Reshaping a minibinder against S-adenosylmethionine decarboxylase proenzyme

The starting design was a 64-residue minibinder whose two helices lay across a beta sheet of its target, the S-adenosylmethionine decarboxylase proenzyme from Alphaproteobacteria. Every structure and every effect on binding described here was computed, and none was measured.

Target sequence: MKDATLFQLGIGLETGAQEEDTARGTHAPRDTDTDTDARDIFDADRDDHFIRRDGAVFAGTHLIIEVVDGHGLDDEARIQQAFRDCVDRCGATLLHIHTHKFSPQGVSGVAVLAESHISVHTWPEIGYGAFDVFMCGDAQPWRAVDVLRHAFSTADVRVKELRRGEDVVADAGIAA

Starting binder: GKFTEEDLEEFRELMEAMLILSLEFIAEARNSDNGISEEEEEEFFDELEEYREKAYELLAKYRQ

Co-folded model of the target and the binder:
Amino acid sequence: MKDATLFQLGIGLETGAQEEDTARGTHAPRDTDTDTDARDIFDADRDDHFIRRDGAVFAGTHLIIEVVDGHGLDDEARIQQAFRDCVDRCGATLLHIHTHKFSPQGVSGVAVLAESHISVHTWPEIGYGAFDVFMCGDAQPWRAVDVLRHAFSTADVRVKELRRGEDVVADAGIAA
Amino acid sequence: GKFTEEDLEEFRELMEAMLILSLEFIAEARNSDNGISEEEEEEFFDELEEYREKAYELLAKYRQ
Repeated sequence: MKDATLFQLGIGLETGAQEEDTARGTHAPRDTDTDTDARDIFDADRDDHFIRRDGAVFAGTHLIIEVVDGHGLDDEARIQQAFRDCVDRCGATLLHIHTHKFSPQGVSGVAVLAESHISVHTWPEIGYGAFDVFMCGDAQPWRAVDVLRHAFSTADVRVKELRRGEDVVADAGIAA
Repeated sequence: GKFTEEDLEEFRELMEAMLILSLEFIAEARNSDNGISEEEEEEFFDELEEYREKAYELLAKYRQ
């Protein structure tokens, strides 16, 4: 049991798997396809904030991010700045930041974004930071990973991507 | 001390509870035209503190 550490099991992550960066394989939608053009006509007023990628439609991208062997995780101001940097790099809109530094150590907080969010809970005593980044629309949440790696001075950042609402959106007949 | 598989699952459950609480707070903040009051923010972090204390006790077993 001691071999199965918190870092290996993370929140929702595969044991030991490390995906710092899911390569630049994200397809941006292109308007060169005739079928795309026809759908664009029928959906001219569509500003539904759904994500269309790899032939799928889904409501949002939820990244569960484990910062391991992190430094500065008890620094409330650094965490707030990391939130602002994530928002800027991901192309989201910041509404509010709420953080609190706990005793003896640890910070919890949220960044409330327009139709998106970031949250954090840290345990500096073991170098662990649990972040979640949820974004929809044109935002690019994977850009947050590099921000967090630099902000907390660690290469060990583990990411699990969840596509939210994919089956529900597809069942509702919303075009990819 | 020993950090059992049951301790790991409890820690995971605490983390999930804290995430849910955070999501509820985010939803309230987004739906409030006047923003979150100081009292509401304090209540949020007070509730988180209860979960964090339990997580700290579990981590104490790990850090021996």

On the binder's first helix, F11, M15 and M18 gathered around target W123, while F25, I26 and A29 covered target V110 and V112. On the second, F45 lay across target H98 to F102, and A55 and L59 closed in on target W123. This design was the current lead at the outset, and each candidate was built from the lead of its day and compared with it. Mutations always refer to the binder.

The first candidate was R30V/L59E. R30 had hydrogen-bonded to the backbone of target L113 and S116, and L59 had rested against target W123 and I126. Next to the current lead, the variant was predicted to bind far worse, and it could not be placed reliably. Valine cannot make side-chain hydrogen bonds, and glutamate brings charge to a nonpolar patch, so either change may have been responsible.

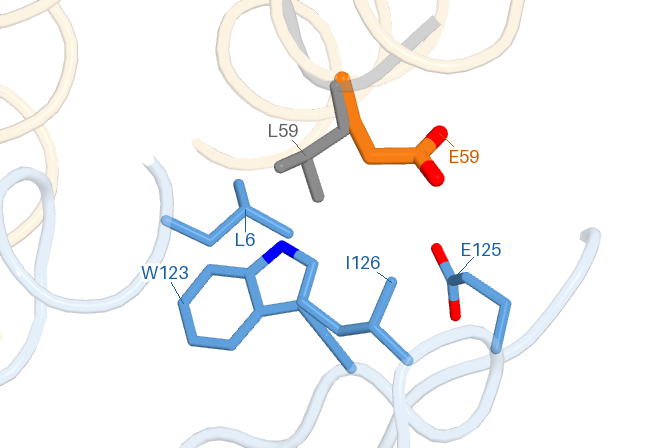
L59E beside target W123 and I126, with the old side chain in gray, the new one in orange and target residues in blue. These views use one predicted model apiece and draw its polar contacts as dashes; the text counts only contacts that most of the models share.

In E5M/L8T, E5 had no lasting contact, whereas L8 had leaned on target L6 and L9. The computed verdict was a probable large loss in affinity. No dependable binding mode emerged. The likelier cause was L8T, since threonine is smaller, more polar and less suited to a helix than leucine.

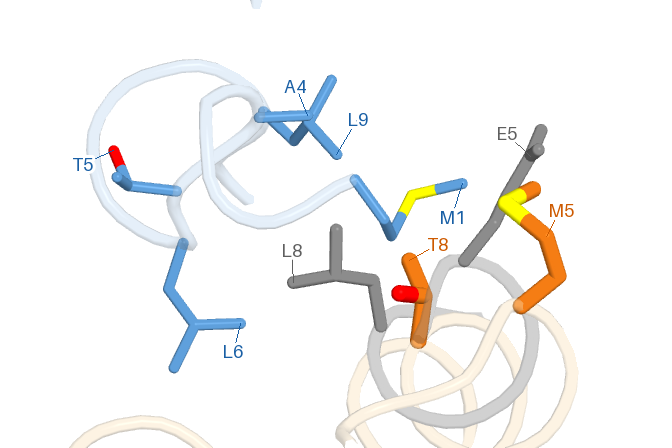
E5M/L8T laid onto the earlier design's pose, near target T5, L6 and L9.

Next came R12N/L48V/R52H. R12 had only grazed target L9 and G10, and L48 had touched target H121. R52 had met target F102 and G106, hydrogen-bonding to target S108 and the T122 backbone. Predicted binding improved, and this became the current lead. In a shifted pose, N12 hydrogen-bonded to the backbone of target L6 and F7, while F11 and M15 also reached target F7. H52 kept the bond to target T122 and added hydrogen bonds with target W123, though V48 made only faint contact. Compact polar side chains may have matched the exposed backbone better than flexible arginines, but no mutation could be credited alone.

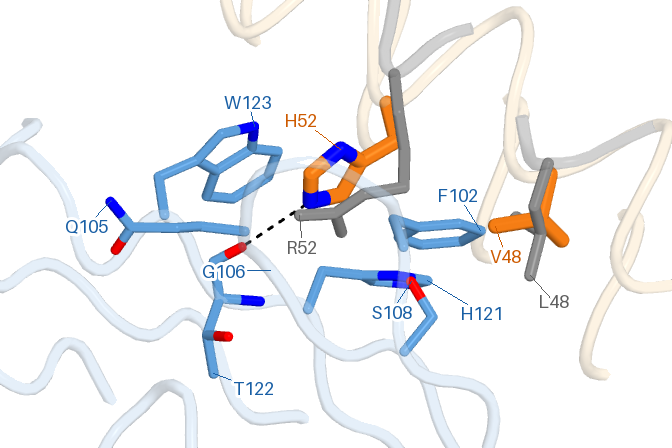
R52H and L48V among target F102, S108, H121, T122 and W123.

M18L/Y56F altered two neighbors of target W123, with M18 also touching target H121, and Y56 target E125. Modelled in complex, the variant seemed a weaker binder. Both new residues kept the same partners, so their own contacts did not explain the loss. The pose moved, however, and F3 and F11 lost contacts with the target's N-terminal loop. Even conservative swaps can apparently disturb a distant fit.

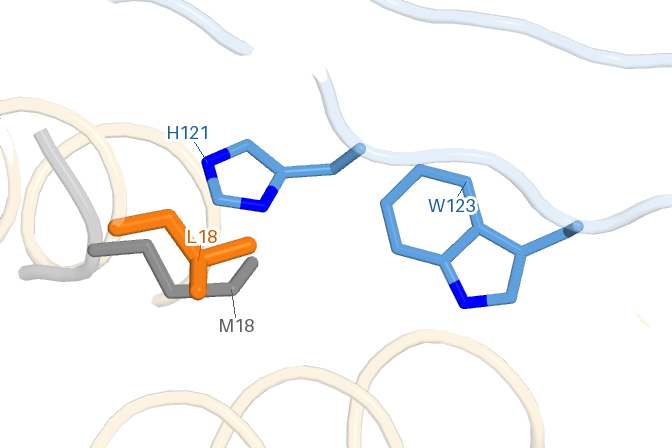
M18L beside target H121 and W123, with the old binder laid onto the new pose.

M15F/S22W/L23V changed the middle of the first helix. M15 had contacted target F7, H121 and W123, S22 had brushed target V110 and H121, and L23 had just reached target H117. The variant was predicted to perform far worse than the current lead, and its position on the target was uncertain. Rigid aromatic rings, especially tryptophan in place of a small serine, may have crowded the helix off the sheet.

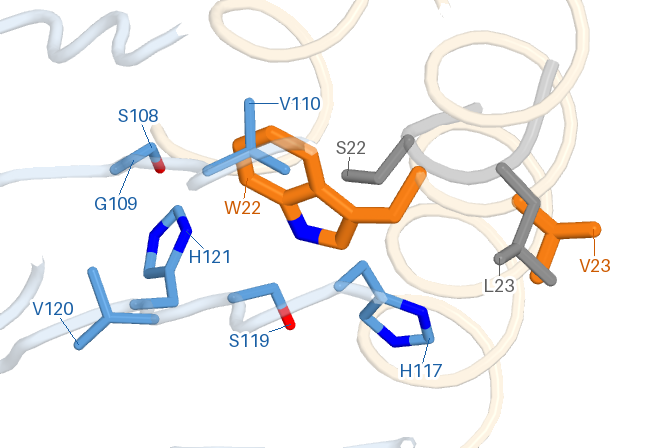
S22W and L23V near target V110, H117, S119 and H121.

In E16Y/E41Y, E16 had touched target L6, and E41 had hydrogen-bonded to target H98. With these mutations, computed binding was sharply down. Y41 preserved the bond, but Y16 found no steady partner, and as the binder shifted, F3 and F11 again lost loop contacts. Loosening at the target's N-terminal loop was a plausible cause, one that new contacts farther along the helix did not offset.

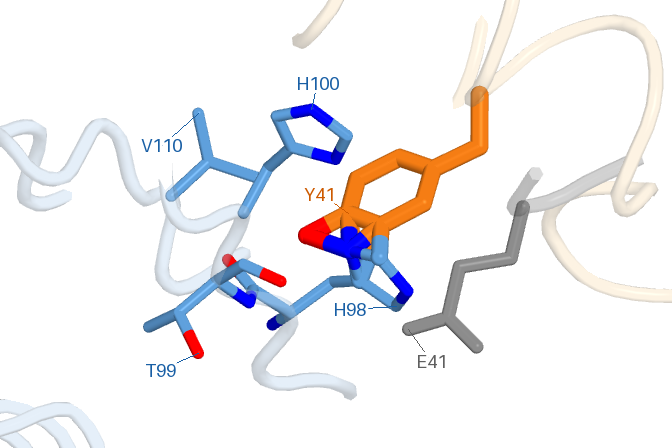
E41Y near target H98, T99 and H100.

S22D/A29V enlarged two small residues, S22 lying lightly against target V110 and H121, and A29 against target V112. The variant was predicted to bind better than the current lead and replaced it. D22 hydrogen-bonded to target S119 and H121 while contacting target V110, and V29 nestled against target H96 and V112. Each seemed to fill a small gap with suitable chemistry, a carboxylate facing polar side chains and a nonpolar branch facing a valine. Their separate contributions were unknown.

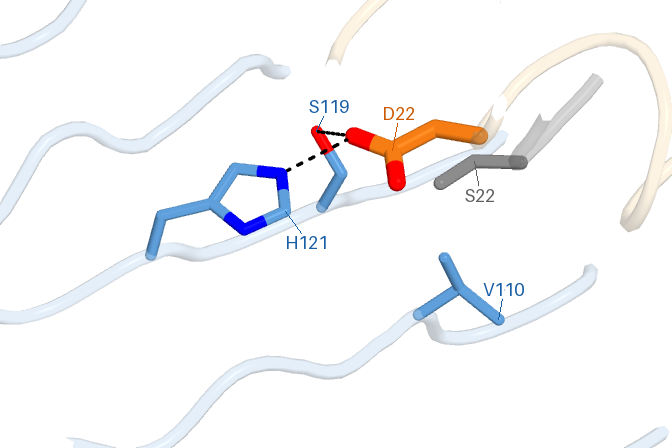
S22D with target V110, S119 and H121.

M15H/I26Q followed. M15 had sat against target F7 and W123, and I26 against target V110, V112 and H117. The prediction pointed to a large drop in affinity, and no trustworthy pose was found. Both mutations put polar groups on largely nonpolar surfaces, where shedding water would probably cost more than any new interaction repaid.

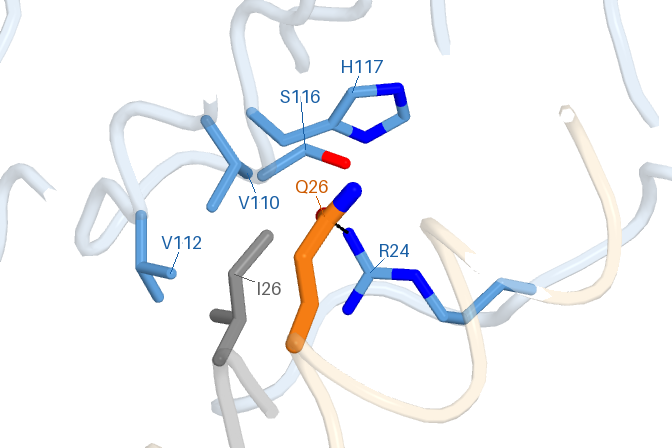
I26Q near target V110, V112 and H117.

In D22L/R30W/F44E, D22 had bonded to target S119 and H121, R30 had bonded to the backbone of target L113 and S116, and F44 had skimmed target V110. Modelled binding deteriorated badly. In a rearranged complex, L22 lay along target S108 to V110, W30 moved to target L9, L95, H96 and V112, and E44 had no stable contact. The hydrogen bonds from positions 22 and 30 were gone, suggesting that added nonpolar contact could not replace the polar links that aligned the helix.

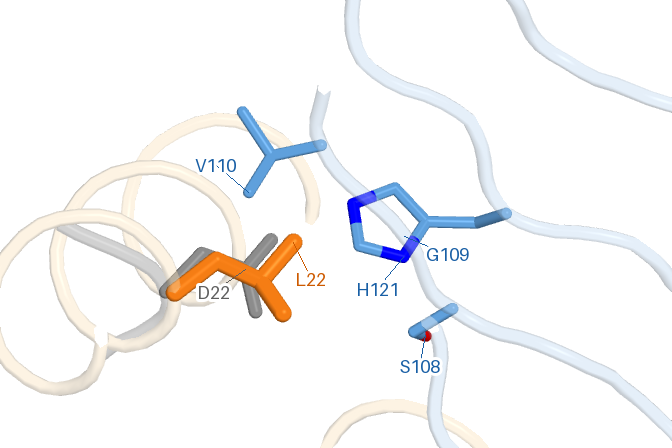
D22L near target S108, G109, V110 and H121, with the old binder laid onto the new pose.

The next candidate was L23F/I26V/F45R. L23 had touched target H117, I26 had spanned target V110, V112 and H117, and F45 had covered target H98 to H100, S108 and G109. In the model it appeared to be a weaker binder. The pose shifted and F23 gained target F134, but V26 no longer reached target V110, and R45 retained only target H100. Thinner coverage of the sheet probably outweighed the gain.

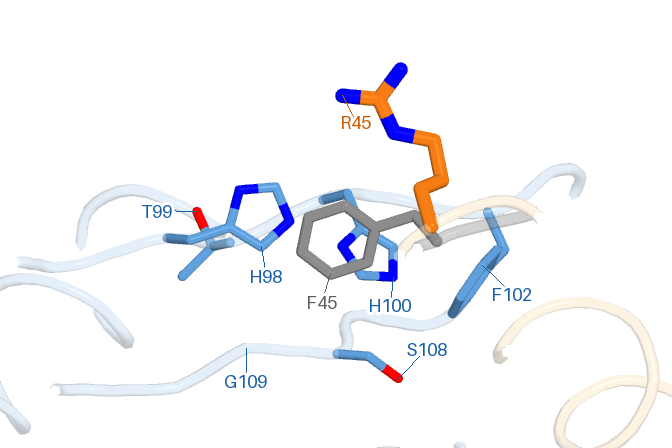
F45R with target H98, T99, H100, S108 and G109.

N34G/E41K changed N34, a residue with no steady target contact in the loop between the helices, and E41, which had hydrogen-bonded to target H98. It was predicted to outperform the current lead and took its place. The G34 backbone hydrogen-bonded to target H96, while K41 still lay against target H98 without the old bond. Glycine can adopt unusual backbone angles and may have let the loop settle closer, although the lysine could also have helped.

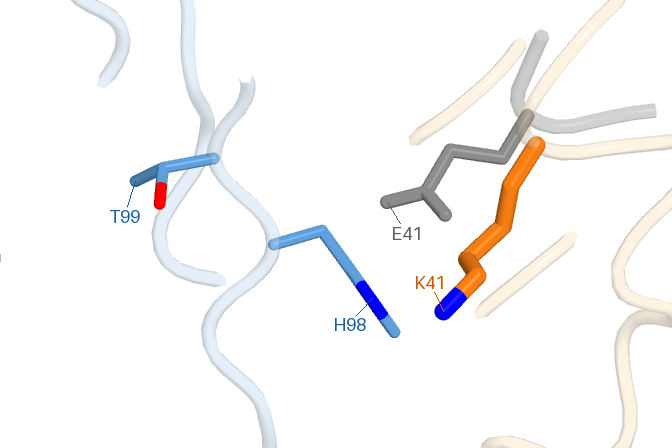
E41K beside target H98 and T99.

In F44Y/E49K/Y56R, F44 had been at the fringe of target V110, E49 against target F102, and Y56 against target W123, E125 and I126. Computed binding stayed flat, so the lead was kept. Y44 remained peripheral and K49 still touched target F102. R56 formed a salt bridge with target E125 and a hydrogen bond to the backbone of target Q105. Meanwhile the bond from G34 to target H96 and the contact of L59 with target Y128 disappeared, so gains and losses may have cancelled.

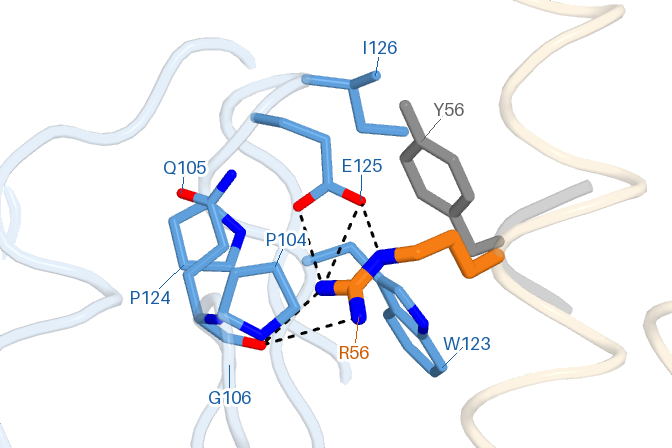
Y56R near target Q105, W123, E125 and I126.

F44Y/Y56R repeated the changes beside target V110 and W123 while leaving E49 alone. It was predicted to bind about as well as the current lead and was not adopted. R56 made the same polar links, and the same contacts were lost elsewhere. The comparison suggested that the charge at position 49 mattered little, and that a new salt bridge need not bring a net gain.

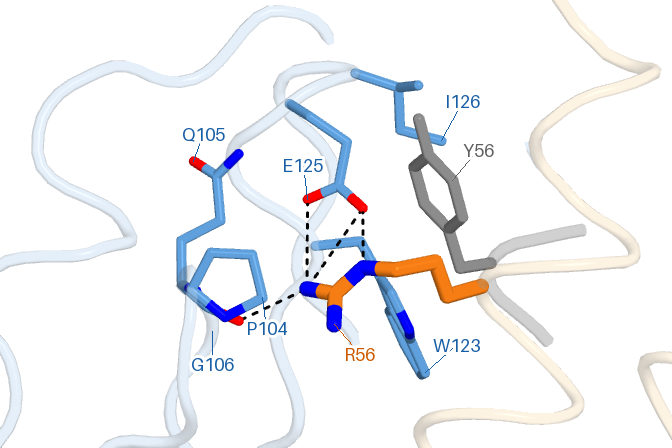
Y56R with target Q105, G106, W123 and E125.

D22R/L23Q replaced the aspartate bonded to target S119 and H121, along with a leucine in slight contact with target H117. The computed result was probably a large loss in affinity. R22 kept a bond to target S119 and formed a salt bridge with target D132, but lost target H121, and Q23 only brushed target H62. The binder shifted, and N12 lost its bond to target L6. Arginine was perhaps too long for this site, though the glutamine may have shared the blame.

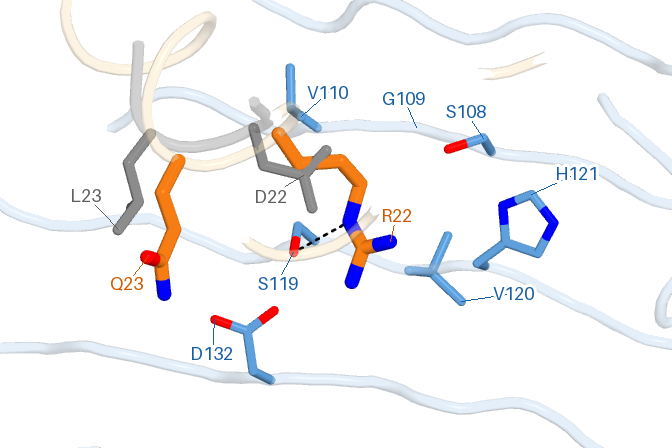
D22R and L23Q near target V110, S119, H121 and D132.

In R30Y/R63K, R30 had touched target V112 and bonded to the backbone of target L113 and S116, while R63 had rested on target I126. Predicted binding remained comparable, and the lead stood. Y30 preserved those interactions and also bonded to the backbone of target E115. K63 added a salt bridge to target D69, but G34 lost its bond to target H96. Unlike valine and tryptophan in earlier candidates, tyrosine reproduced arginine's links, which probably explained why it was tolerated.

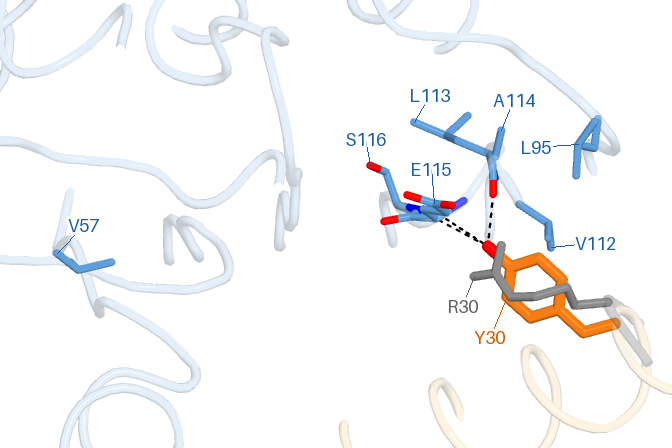
R30Y with target V112, L113, E115 and S116.

N12Q/Y62T involved the target's N-terminal loop. N12 had hydrogen-bonded to the backbone of target L6 and F7, and Y62 had bonded to the backbone of target L9 while lying against target L9 and I11. The modelled variant seemed to bind more weakly. Neither replacement held a steady contact, and F3 and L8 also lost target L9. Reach probably mattered, with glutamine slightly too long and threonine much too short.

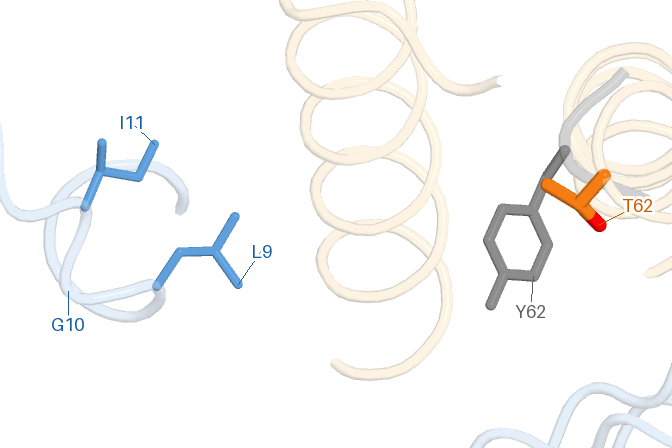
Y62T near target L9, G10 and I11.

In F25L/R63N, F25 had bridged target H98 and V110, and R63 had touched target I126. The variant was predicted to fare far worse than the current lead. N63 still met target I126, but L25 reached only target V110. The pose moved, and L8, F11 and N12 each lost contact with part of the target. Removing the ring beside target H98 was the more evident explanation, although it was not tested alone.

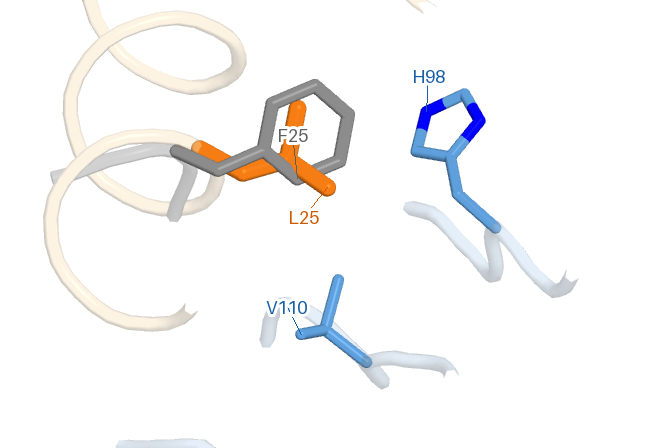
F25L with target H98 and V110.

R30Y/E49K/R63K combined changes at R30, which had bonded to the backbone of target L113 and S116, E49, beside target F102, and R63, beside target I126. Predicted binding was level with the current lead. Y30 kept both backbone links, K49 stayed against target F102, and K63 again paired with target D69. Some loop contacts moved from target L9 and L13 to target L6. Combining apparently neutral changes brought no benefit.

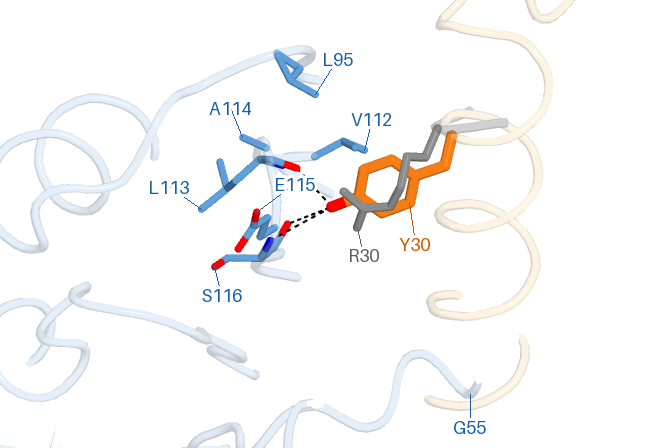
R30Y near target V112, L113 and S116.

The best design overall was therefore the lead established by N34G/E41K, carrying R12N/S22D/A29V/N34G/E41K/L48V/R52H. It had a confidently modelled interface and was predicted to bind far better than the starting design.

Final binder: GKFTEEDLEEFNELMEAMLILDLEFIAEVRNSDGGISEEEKEEFFDEVEEYHEKAYELLAKYRQ

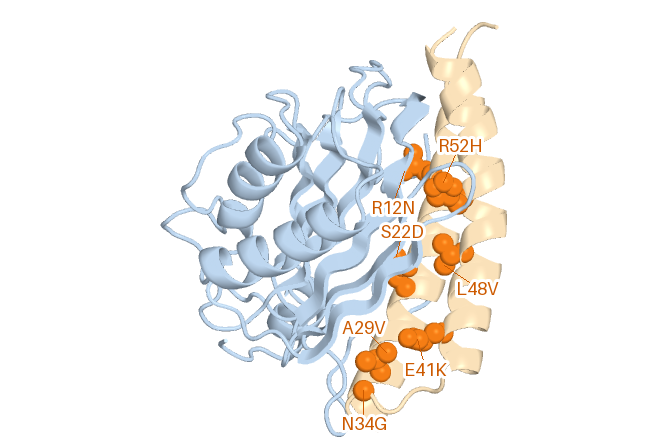
The whole final complex, with the target in pale blue, the binder in pale orange and side chains that differ from the start as orange spheres.

Because mutations came in groups, the preferences at single positions remained inferences. The predictions favored nonpolar coverage of two regions: binder M15, M18 and L59 around target W123, and binder F25, I26, V29 and F45 over the sheet around target H98, V110 and V112. They also favored holding the target's N-terminal loop with nonpolar binder residues F3, L8 and F11, supported by backbone hydrogen bonds from N12 and Y62.

Elsewhere they favored polar groups of the right length on the binder: aspartate at 22 for target S119 and H121, histidine at 52 for target T122 and W123, and arginine or tyrosine at 30 for the backbone of target L113 and S116. Glycine at 34 with lysine at 41 suited the edge at target H96 and H98. Binder positions 49, 56 and 63 tolerated some changes, but extra salt bridges gave no predicted advantage. The changes to avoid, by these predictions, were bulky residues at binder position 22, polar or charged groups on the nonpolar patches, smaller replacements for the aromatic rings at 25, 45 and 62, and anything that loosened the hold on the target's N-terminal loop.